Engineer: The target is a protein from an unclassified Bacteroidota bacterium, annotated as containing the N-terminal domain of the co-chaperone DjlA. Our binder is a nanobody, numbered sequentially along its chain rather than by an antibody scheme.

Target sequence, possibly one domain of the protein: MNLIKLTSTHYFGFLYLAFAHLTDGIYTREEQLTIWKLIKNWTGSEITKGEFAHVMDEVMEWYKHTMDQEDFEEEVFDIARRINEYVWFDKEKRIESLKNLKTIALADNRYIKNEKIWIKKIAQIWEIDLRALKNILTE

Starting nanobody: QVQLQESGGGLVEAGGSLRLSCLGSGLFSSLESTGWFRQAPGKEREFVASIYRNARFKNYADSVKGRFTISRDNAKNTVYLQMSSLKPEDTAVYYCAGQDEDGRLVWGQGTQVTVSS

The predicted pose of the binder on its target:
């Protein structure tokens, strides 16, 4: 048995899960497939659907531990900072990821105020200018 | 290079408590994660708990959840395992381990924990 190595898939999985409106911590098959579609092609290496499911089991344990804590918001922002350390995470990918966060946040046709604030803060962390951010949020 | 040194093991009665320490030296900050494993005589080494440098993730084996707590003191380059409600089944040599960004593992020498009934 080894220490769990946190990969880019873990970090993006957690970030996207944080925006998925998980009531009572329930993680559905549809939510798994949605996050899979957003991650499968650009986490730094190809990952199979089975590997992704295993990673998301680990991410869910992490999420459940942190979701009710006062520092949950800071964990989300710390994960965004860690993601920004990947050399391959360029401006185009940052913009795409912000669009993905918006899409996930609005999946039930409800925009929660904190999520819009979180997207703005993550955009600042990823050094995305206000014009690009405005375009993302109004599309 | 990073080196890990465990301390705090000993003999304790069932139901008792013990705190293990893992002191890191050298490039301790290069470790992405640090954790505890244990090995009872004649058994394979098993995972106990882990803590991460860049995440608030803590992970525990099911057998120790609710009884053991892992923590980190960055100022002292030390990771702790607080063990409570100890059982004879917890008797083992406890090893500190760390994992760097390349996935390489570093191990301490181990500290004996013996829980008497």
């Amino acid at each position: 048995m080894n220490l769990i190595k946190l990969t880019s898939t873990h970090y993006f999985g957690f970030l996207y899960l944080a925006f998925a409106h998980l009531t009572d911590g329930i993680y559905t098959r549809e939510e798994q497939l949605t996050i899979w579609k957003l991650i499968k092609n650009w986490t730094g290496s190809e990952i199979t659907k089975g590997e992704f499911a295993h990673v998301m089991d680990e991410v869910m344990e992490w999420y459940k531990h942190t979701m009710d804590q006062e520092d949950f918001e800071e964990e989300v922002f710390d994960i965004a900072r860690r993601i920004n350390e990947y050399v391959w995470f360029d401006k185009e990918k940052r913009i795409e990821s912000l669009k993905n966060l918006k899409t996930i946040a609005l999946a039930d046709n409800r925009y929660i105020k904190n999520e819009k604030i979180w997207i703005k803060k993550i955009a600042q962390i990823w050094e995305i200018d206000l014009r690009a951010l405005k375009n993302i949020l109004t599309e | 290079q990073v080196q890990l040194q465990e301390s705090g093991g000993g003999l304790v009665e069932a139901g008792g408590s013990l705190r293990l320490s893992c002191l890191g030296s050298g490039l301790f900050s290069s470790l992405e994660s640090t954790g505890w494993f244990r090995q009872a005589p004649g058994k394979e080494r098993e995972f106990v708990a882990s803590i991460y440098r860049n995440a608030r993730f803590k992970n525990y084996a099911d057998s120790v959840k609710g009884r053991f707590t892992i923590s980190r003191d960055n100022a002292k380059n030390t990771v702790y395992l607080q063990m409570s409600s100890l059982k004879p089944e917890d008797t083992a040599v406890y090893y500190c381990a760390g994992q760097d960004e390349d996935g390489r593992l570093v191990w301490g020498q181990g500290t004996q924990v013996t829980v008497s009934s």

What does the site look like?

Analyst: It includes the target's N-terminal stretch, Met1 to Thr7, and the loop residues Asp71 and Tyr86. Helices supply Ser8, Tyr11, Glu61, Trp62, His65, Glu74, Glu75, Asp78, Arg82 and Glu85, so hydrophobic side chains share the site with many acidic ones. All structures and binding outcomes here come from computation, and none is a measurement.

Engineer: The starting design is our baseline, and each candidate is compared with the best one so far. What does Asn59 to Gln, in the binder's CDR2, do?

Analyst: It is predicted to be beneficial. Asn59 rests against the target's Ile4. Glutamine keeps that contact and also meets the target's Glu61, with a hydrogen bond. Its extra methylene probably gives the amide the reach it needs. The framework residues Phe37 and Phe47 give up some contact with the target's N-terminus, but Gln59 enters the baseline.

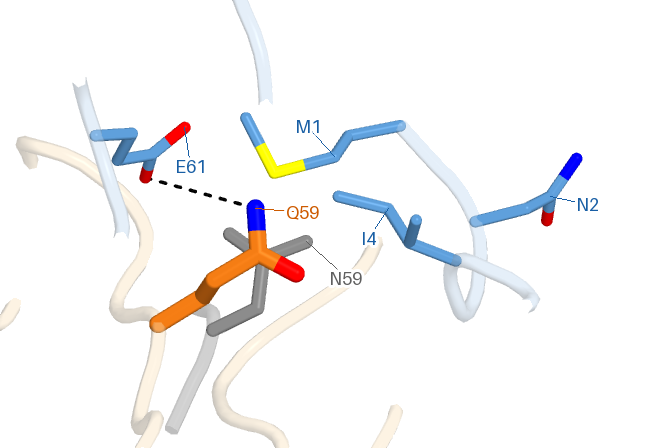
Asn59 to Gln near the target's Met1, Asn2, Ile4 and Glu61, with the old side chain gray, the new one orange and target residues blue. Dashes in these pictures mark polar contacts in a single prediction; some don't hold up in repeat predictions, and the text doesn't count them.

Engineer: And Phe57 to Tyr, in the same loop?

Analyst: That candidate comes out behind in the prediction. Phe57 lies against the target's Ile4, Leu6, Glu61 and Trp62. Tyrosine keeps only Leu6 and Trp62, and the binder's Gln59 loses its hydrogen bond to Glu61. The added hydroxyl may shift the ring in this largely nonpolar spot. Phe57 stays.

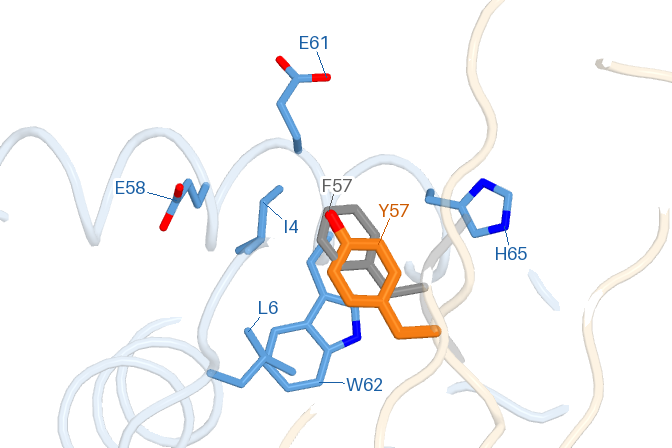
Phe57 to Tyr among the target's Ile4, Leu6, Glu61 and Trp62.

Engineer: What about Phe57 to Ile?

Analyst: It is predicted to be severely damaging. No reliable binding arrangement emerges, so there are no new contacts to read. Isoleucine is hydrophobic too, but short and branched, and I infer that it cannot cover the surface the flat ring does. We keep phenylalanine.

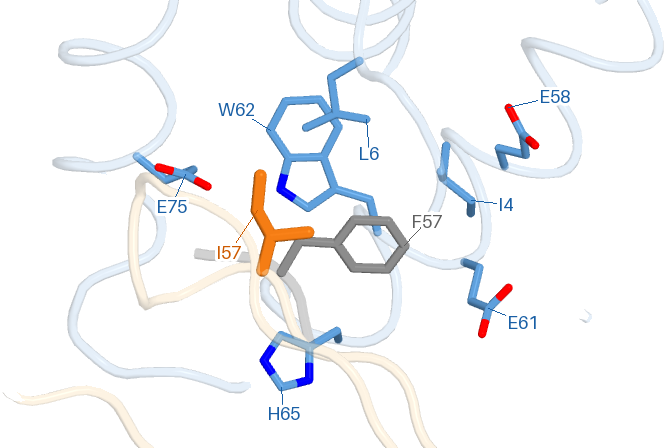
Phe57 to Ile, laid onto the earlier design's pose, with the target's Ile4, Leu6, Glu61 and Trp62.

Engineer: How does Arg56 to Ile, also in CDR2, fare?

Analyst: It is predicted to weaken binding greatly. Arg56 forms salt bridges with the target's Asp71, Glu75 and Asp78, leans against Glu74, and hydrogen-bonds to Glu75 through its backbone. With isoleucine the complex cannot be modelled confidently. The likely cause is that this acidic cluster loses its positive partner. Arg56 remains.

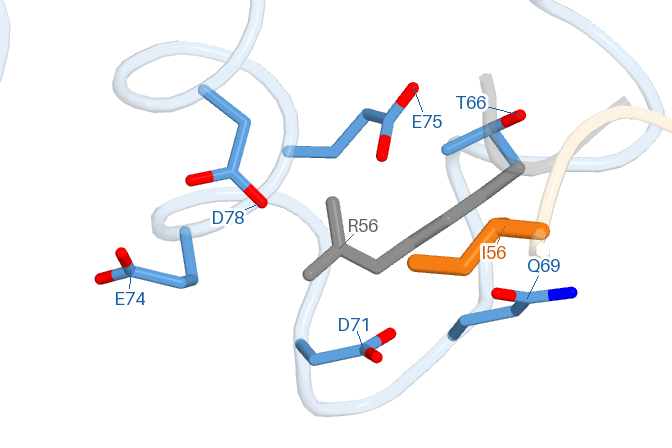
Arg56 to Ile beside the target's Asp71, Glu74, Glu75 and Asp78.

Engineer: What happens with Lys58 to Ser, further along CDR2?

Analyst: This is computed to be highly unfavorable, and the nanobody has no trustworthy placement. Lys58 lies against the target's His65, and that contact alone hardly explains so large a drop. The long side chain might support the loop, or its charge might suit the acidic surface. The baseline keeps lysine.

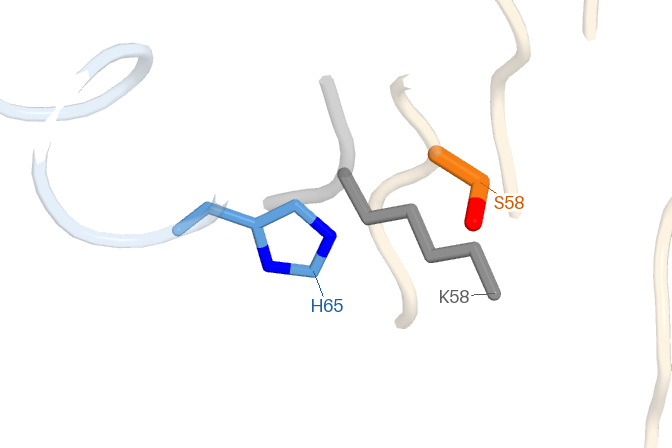
Lys58 to Ser next to the target's His65.

Engineer: And Ala55 to Ser, in that loop too?

Analyst: The prediction puts it behind the baseline. Ala55 touches the target's Trp62. Serine keeps that contact and adds hydrogen bonds to Trp62 and Glu75. Elsewhere in the binder, Glu101 gains a salt bridge to the target's Arg82, Arg53 moves near that same positive residue, and Phe57 leaves Ile4. The contacts give no clear verdict, though the new bonds may not repay the cost of taking a hydroxyl out of water. Alanine stays.

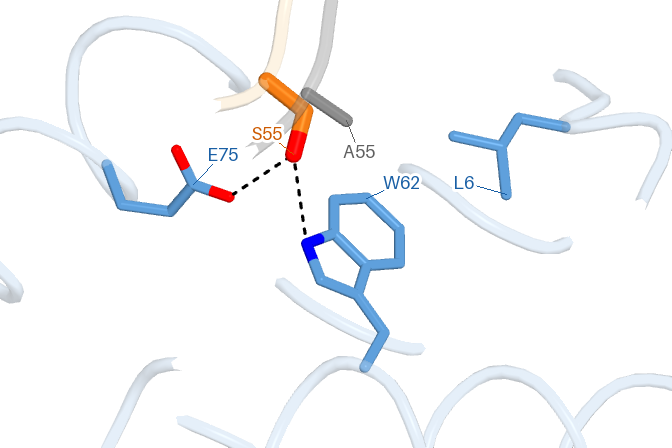
Ala55 to Ser with the target's Leu6, Trp62 and Glu75.

Engineer: Back at position 56, what does Arg56 to Tyr give?

Analyst: It is predicted to be strongly deleterious, with no dependable model of the complex. Tyrosine can donate a hydrogen bond, but it cannot replace arginine's salt bridges to the target's Asp71, Glu75 and Asp78. As with isoleucine, the missing charge is the likely trouble, and the edit is dropped.

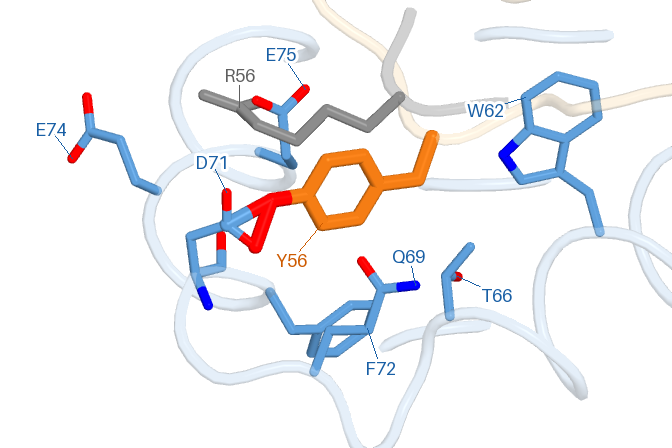
Arg56 to Tyr near the target's Asp71, Glu74 and Glu75.

Engineer: How about Asn54 to Thr, in CDR2?

Analyst: That one is predicted to strengthen binding. Asn54 sits against the target's Arg82, whereas threonine hydrogen-bonds to Glu75, a natural partner for a hydroxyl. In CDR1, Glu32 gains a hydrogen bond to the target's Tyr11, and Ser33 gains one to the backbone of Ile4.

There are costs: Ala55 leaves Trp62, Phe57 leaves Glu61, Arg56 loses its backbone bond to Glu75, and Arg53 approaches the like-charged Arg82. The new bonds seem to outweigh them, and Thr54 is carried forward.

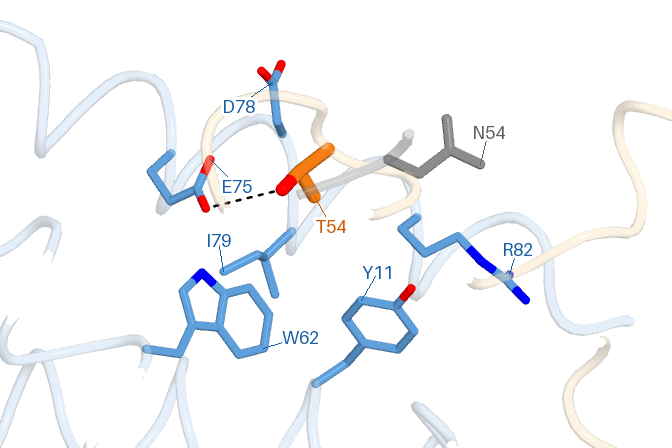
Asn54 to Thr among the target's Tyr11, Glu75, Asp78 and Arg82.

Engineer: What about its neighbor, Arg53 to Lys?

Analyst: It is computed to be unfavorable. Despite their shared charge, Arg53 lies against the target's Arg82, and it forms a salt bridge with Glu85. Lysine makes no lasting contact with the target. The contacts given up with Thr54 return at Ala55, Arg56 and Phe57, but the hydrogen bonds from Ser33 and Thr54 go. Arginine's flat, broad end probably suits this spot in a way that charge alone does not, so it stays.

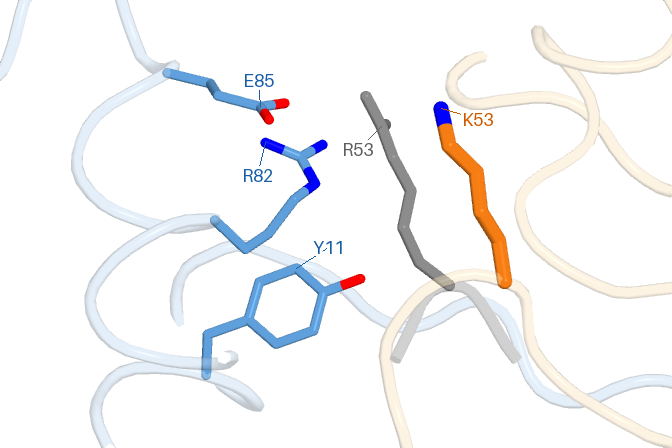
Arg53 to Lys with the target's Tyr11, Arg82 and Glu85.

Engineer: In CDR1, what does Glu32 to Met do?

Analyst: It comes out far behind in the prediction, and the binding arrangement becomes uncertain. Glu32 has a salt bridge to the target's Arg82 and a hydrogen bond to Tyr11. Methionine has similar reach but no carboxylate, so presumably it replaces neither. Glutamate is retained.

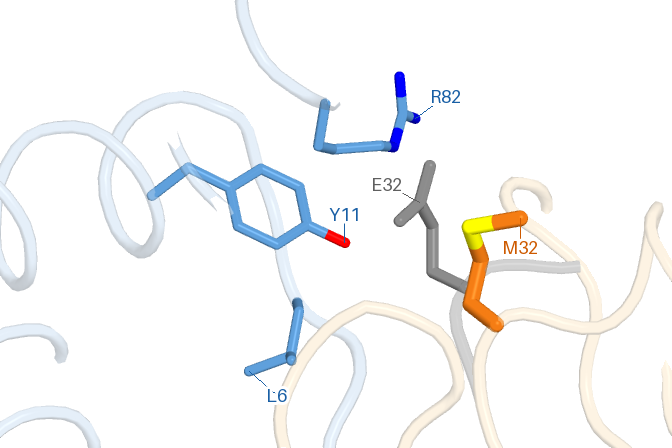
Glu32 to Met near the target's Leu6, Tyr11 and Arg82.

Engineer: And Thr54 to Lys?

Analyst: This edit is predicted to be deleterious. Lysine trades the hydrogen bond to the target's Glu75 for contact with Arg82 and a salt bridge to Glu85. The binder's Arg53 stops resting on Arg82, and Ser33 and Gln59 lose their hydrogen bonds, although Ala55, Arg56 and Gln59 regain other contacts. Lysine may be competing with Arg53 for the same partners. We keep Thr54.

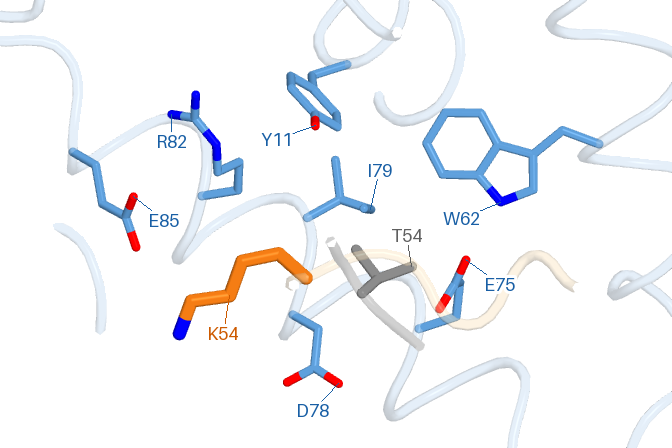
Thr54 to Lys among the target's Glu75, Arg82 and Glu85.

Engineer: What comes of Gln59 to Leu?

Analyst: It is predicted to be very damaging. In this baseline, Gln59 touches the target's Met1 and hydrogen-bonds to Glu61, while leucine meets only Ile4. The binder's Arg56 also loses its salt bridge to Glu75 and its contact with Glu74, and Phe57 swaps Ile4 for Leu6. The missing polar end probably matters, as may the disturbance at Arg56. Glutamine stays.

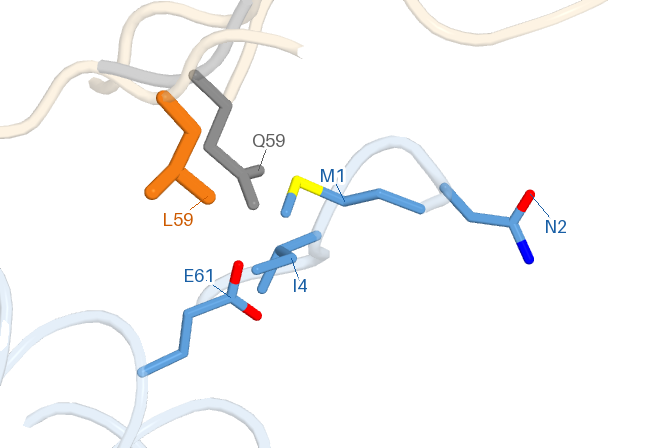
Gln59 to Leu with the target's Met1, Asn2, Ile4 and Glu61.

Engineer: How does Thr34 to Ser, in CDR1, turn out?

Analyst: It is predicted to be advantageous. Either side chain only grazes the target's Leu3, and the visible gain is elsewhere, with Phe57 meeting Glu61 again. Removing a methyl group might let the nanobody settle differently, but the local contacts don't explain the result. Ser34 joins the baseline.

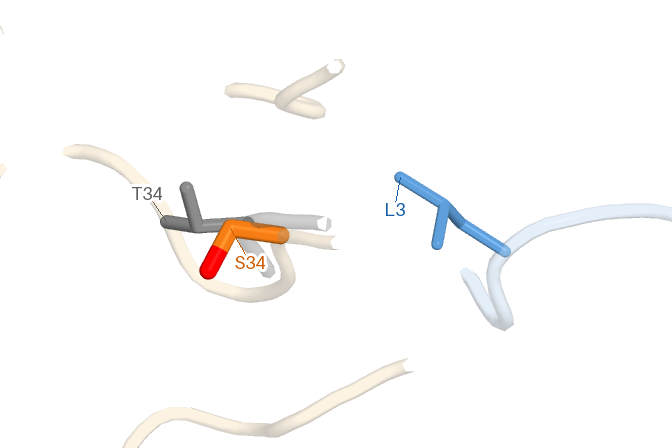
Thr34 to Ser beside the target's Leu3.

Engineer: What about Arg56 to Trp?

Analyst: Binding is predicted to weaken sharply, and no credible complex forms in the model. Arg56 here has its salt bridges to the target's Asp71, Glu75 and Asp78, plus a backbone hydrogen bond to His65. Tryptophan is large but, like isoleucine and tyrosine, uncharged, which suggests that bulk cannot stand in for the positive charge. Arginine remains.

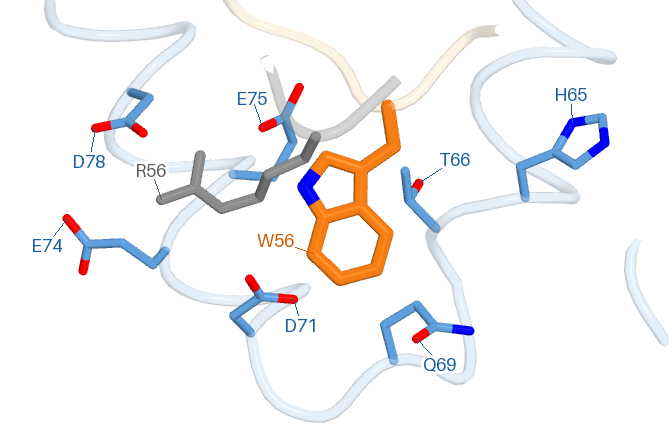
Arg56 to Trp near the target's His65, Asp71, Glu75 and Asp78.

Engineer: And Tyr52 to Leu, in CDR2?

Analyst: This candidate comes out ahead in the prediction. Tyr52 contacts the target's Ile4 and Leu6 and hydrogen-bonds to the Ile4 backbone. Leucine gives up that bond, keeps both contacts and adds Trp62. Phe57 leaves Ile4, but in CDR3, Gln99 gains the target's Leu3, and Glu101 gains Thr7 and Tyr86. A compact nonpolar side chain seems to fit this hydrophobic patch better and may let CDR3 draw closer. Leu52 is carried forward.

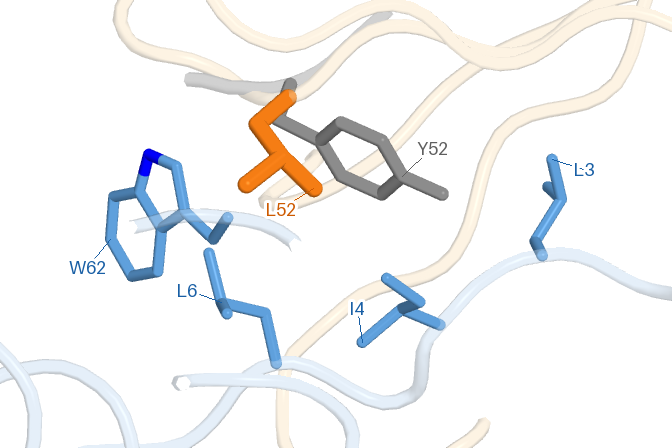
Tyr52 to Leu among the target's Leu3, Ile4, Leu6 and Trp62.

Engineer: What does Asp102 to Thr, in CDR3, do?

Analyst: It is predicted to be neutral. Both residues merely brush the target's Lys5, so the aspartate's charge apparently contributes little. The baseline keeps Asp102.

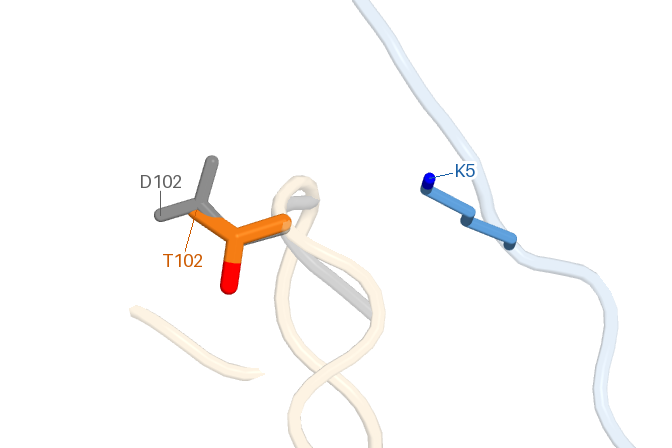
Asp102 to Thr next to the target's Lys5.

Engineer: Which design is best overall?

Analyst: The one combining Asn59 to Gln, Asn54 to Thr, Thr34 to Ser and Tyr52 to Leu. It comes out far ahead of the start in the prediction, with a confidently modelled interface.

Final nanobody: QVQLQESGGGLVEAGGSLRLSCLGSGLFSSLESSGWFRQAPGKEREFVASILRTARFKQYADSVKGRFTISRDNAKNTVYLQMSSLKPEDTAVYYCAGQDEDGRLVWGQGTQVTVSS

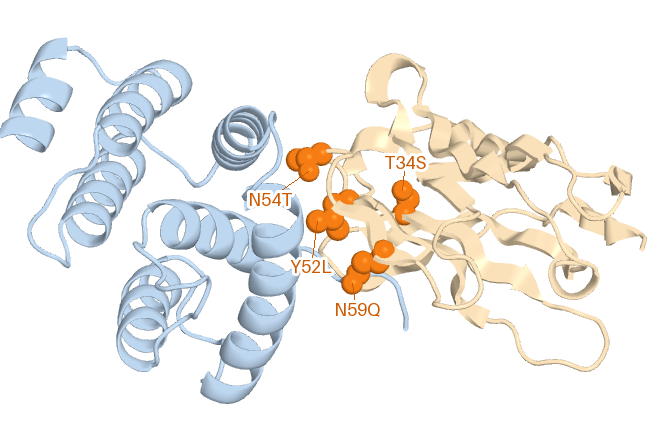
The final complex, with the target pale blue, the binder pale orange and the side chains that differ from the start as orange spheres.

Engineer: So what does this target want from a binder?

Analyst: The predictions favor complementary charge around a hydrophobic patch. The binder's Arg56 faces the target's Asp71, Glu74, Glu75 and Asp78, while Glu32 pairs with Arg82 and Tyr11, and Arg53 reaches Glu85. Leu52 covers Ile4, Leu6 and Trp62, with Phe57 against Glu61, Trp62 and His65. A small hydroxyl side chain at 54 bonds to Glu75, and a long amide at 59 reaches Glu61. The framework's Phe37 and Phe47, with Ser33 and Gln99, hold the target's N-terminal stretch. Lys58 and Ser34 are also favored, for less clear reasons.

The predictions argue against uncharged replacements at 32, 56 or 58, lysine at 53 or 54, leucine at 59, isoleucine at 57, and an added hydroxyl at 55 or 57. A new hydrogen bond or salt bridge is not enough on its own, so judge each edit by what the rest of the interface keeps.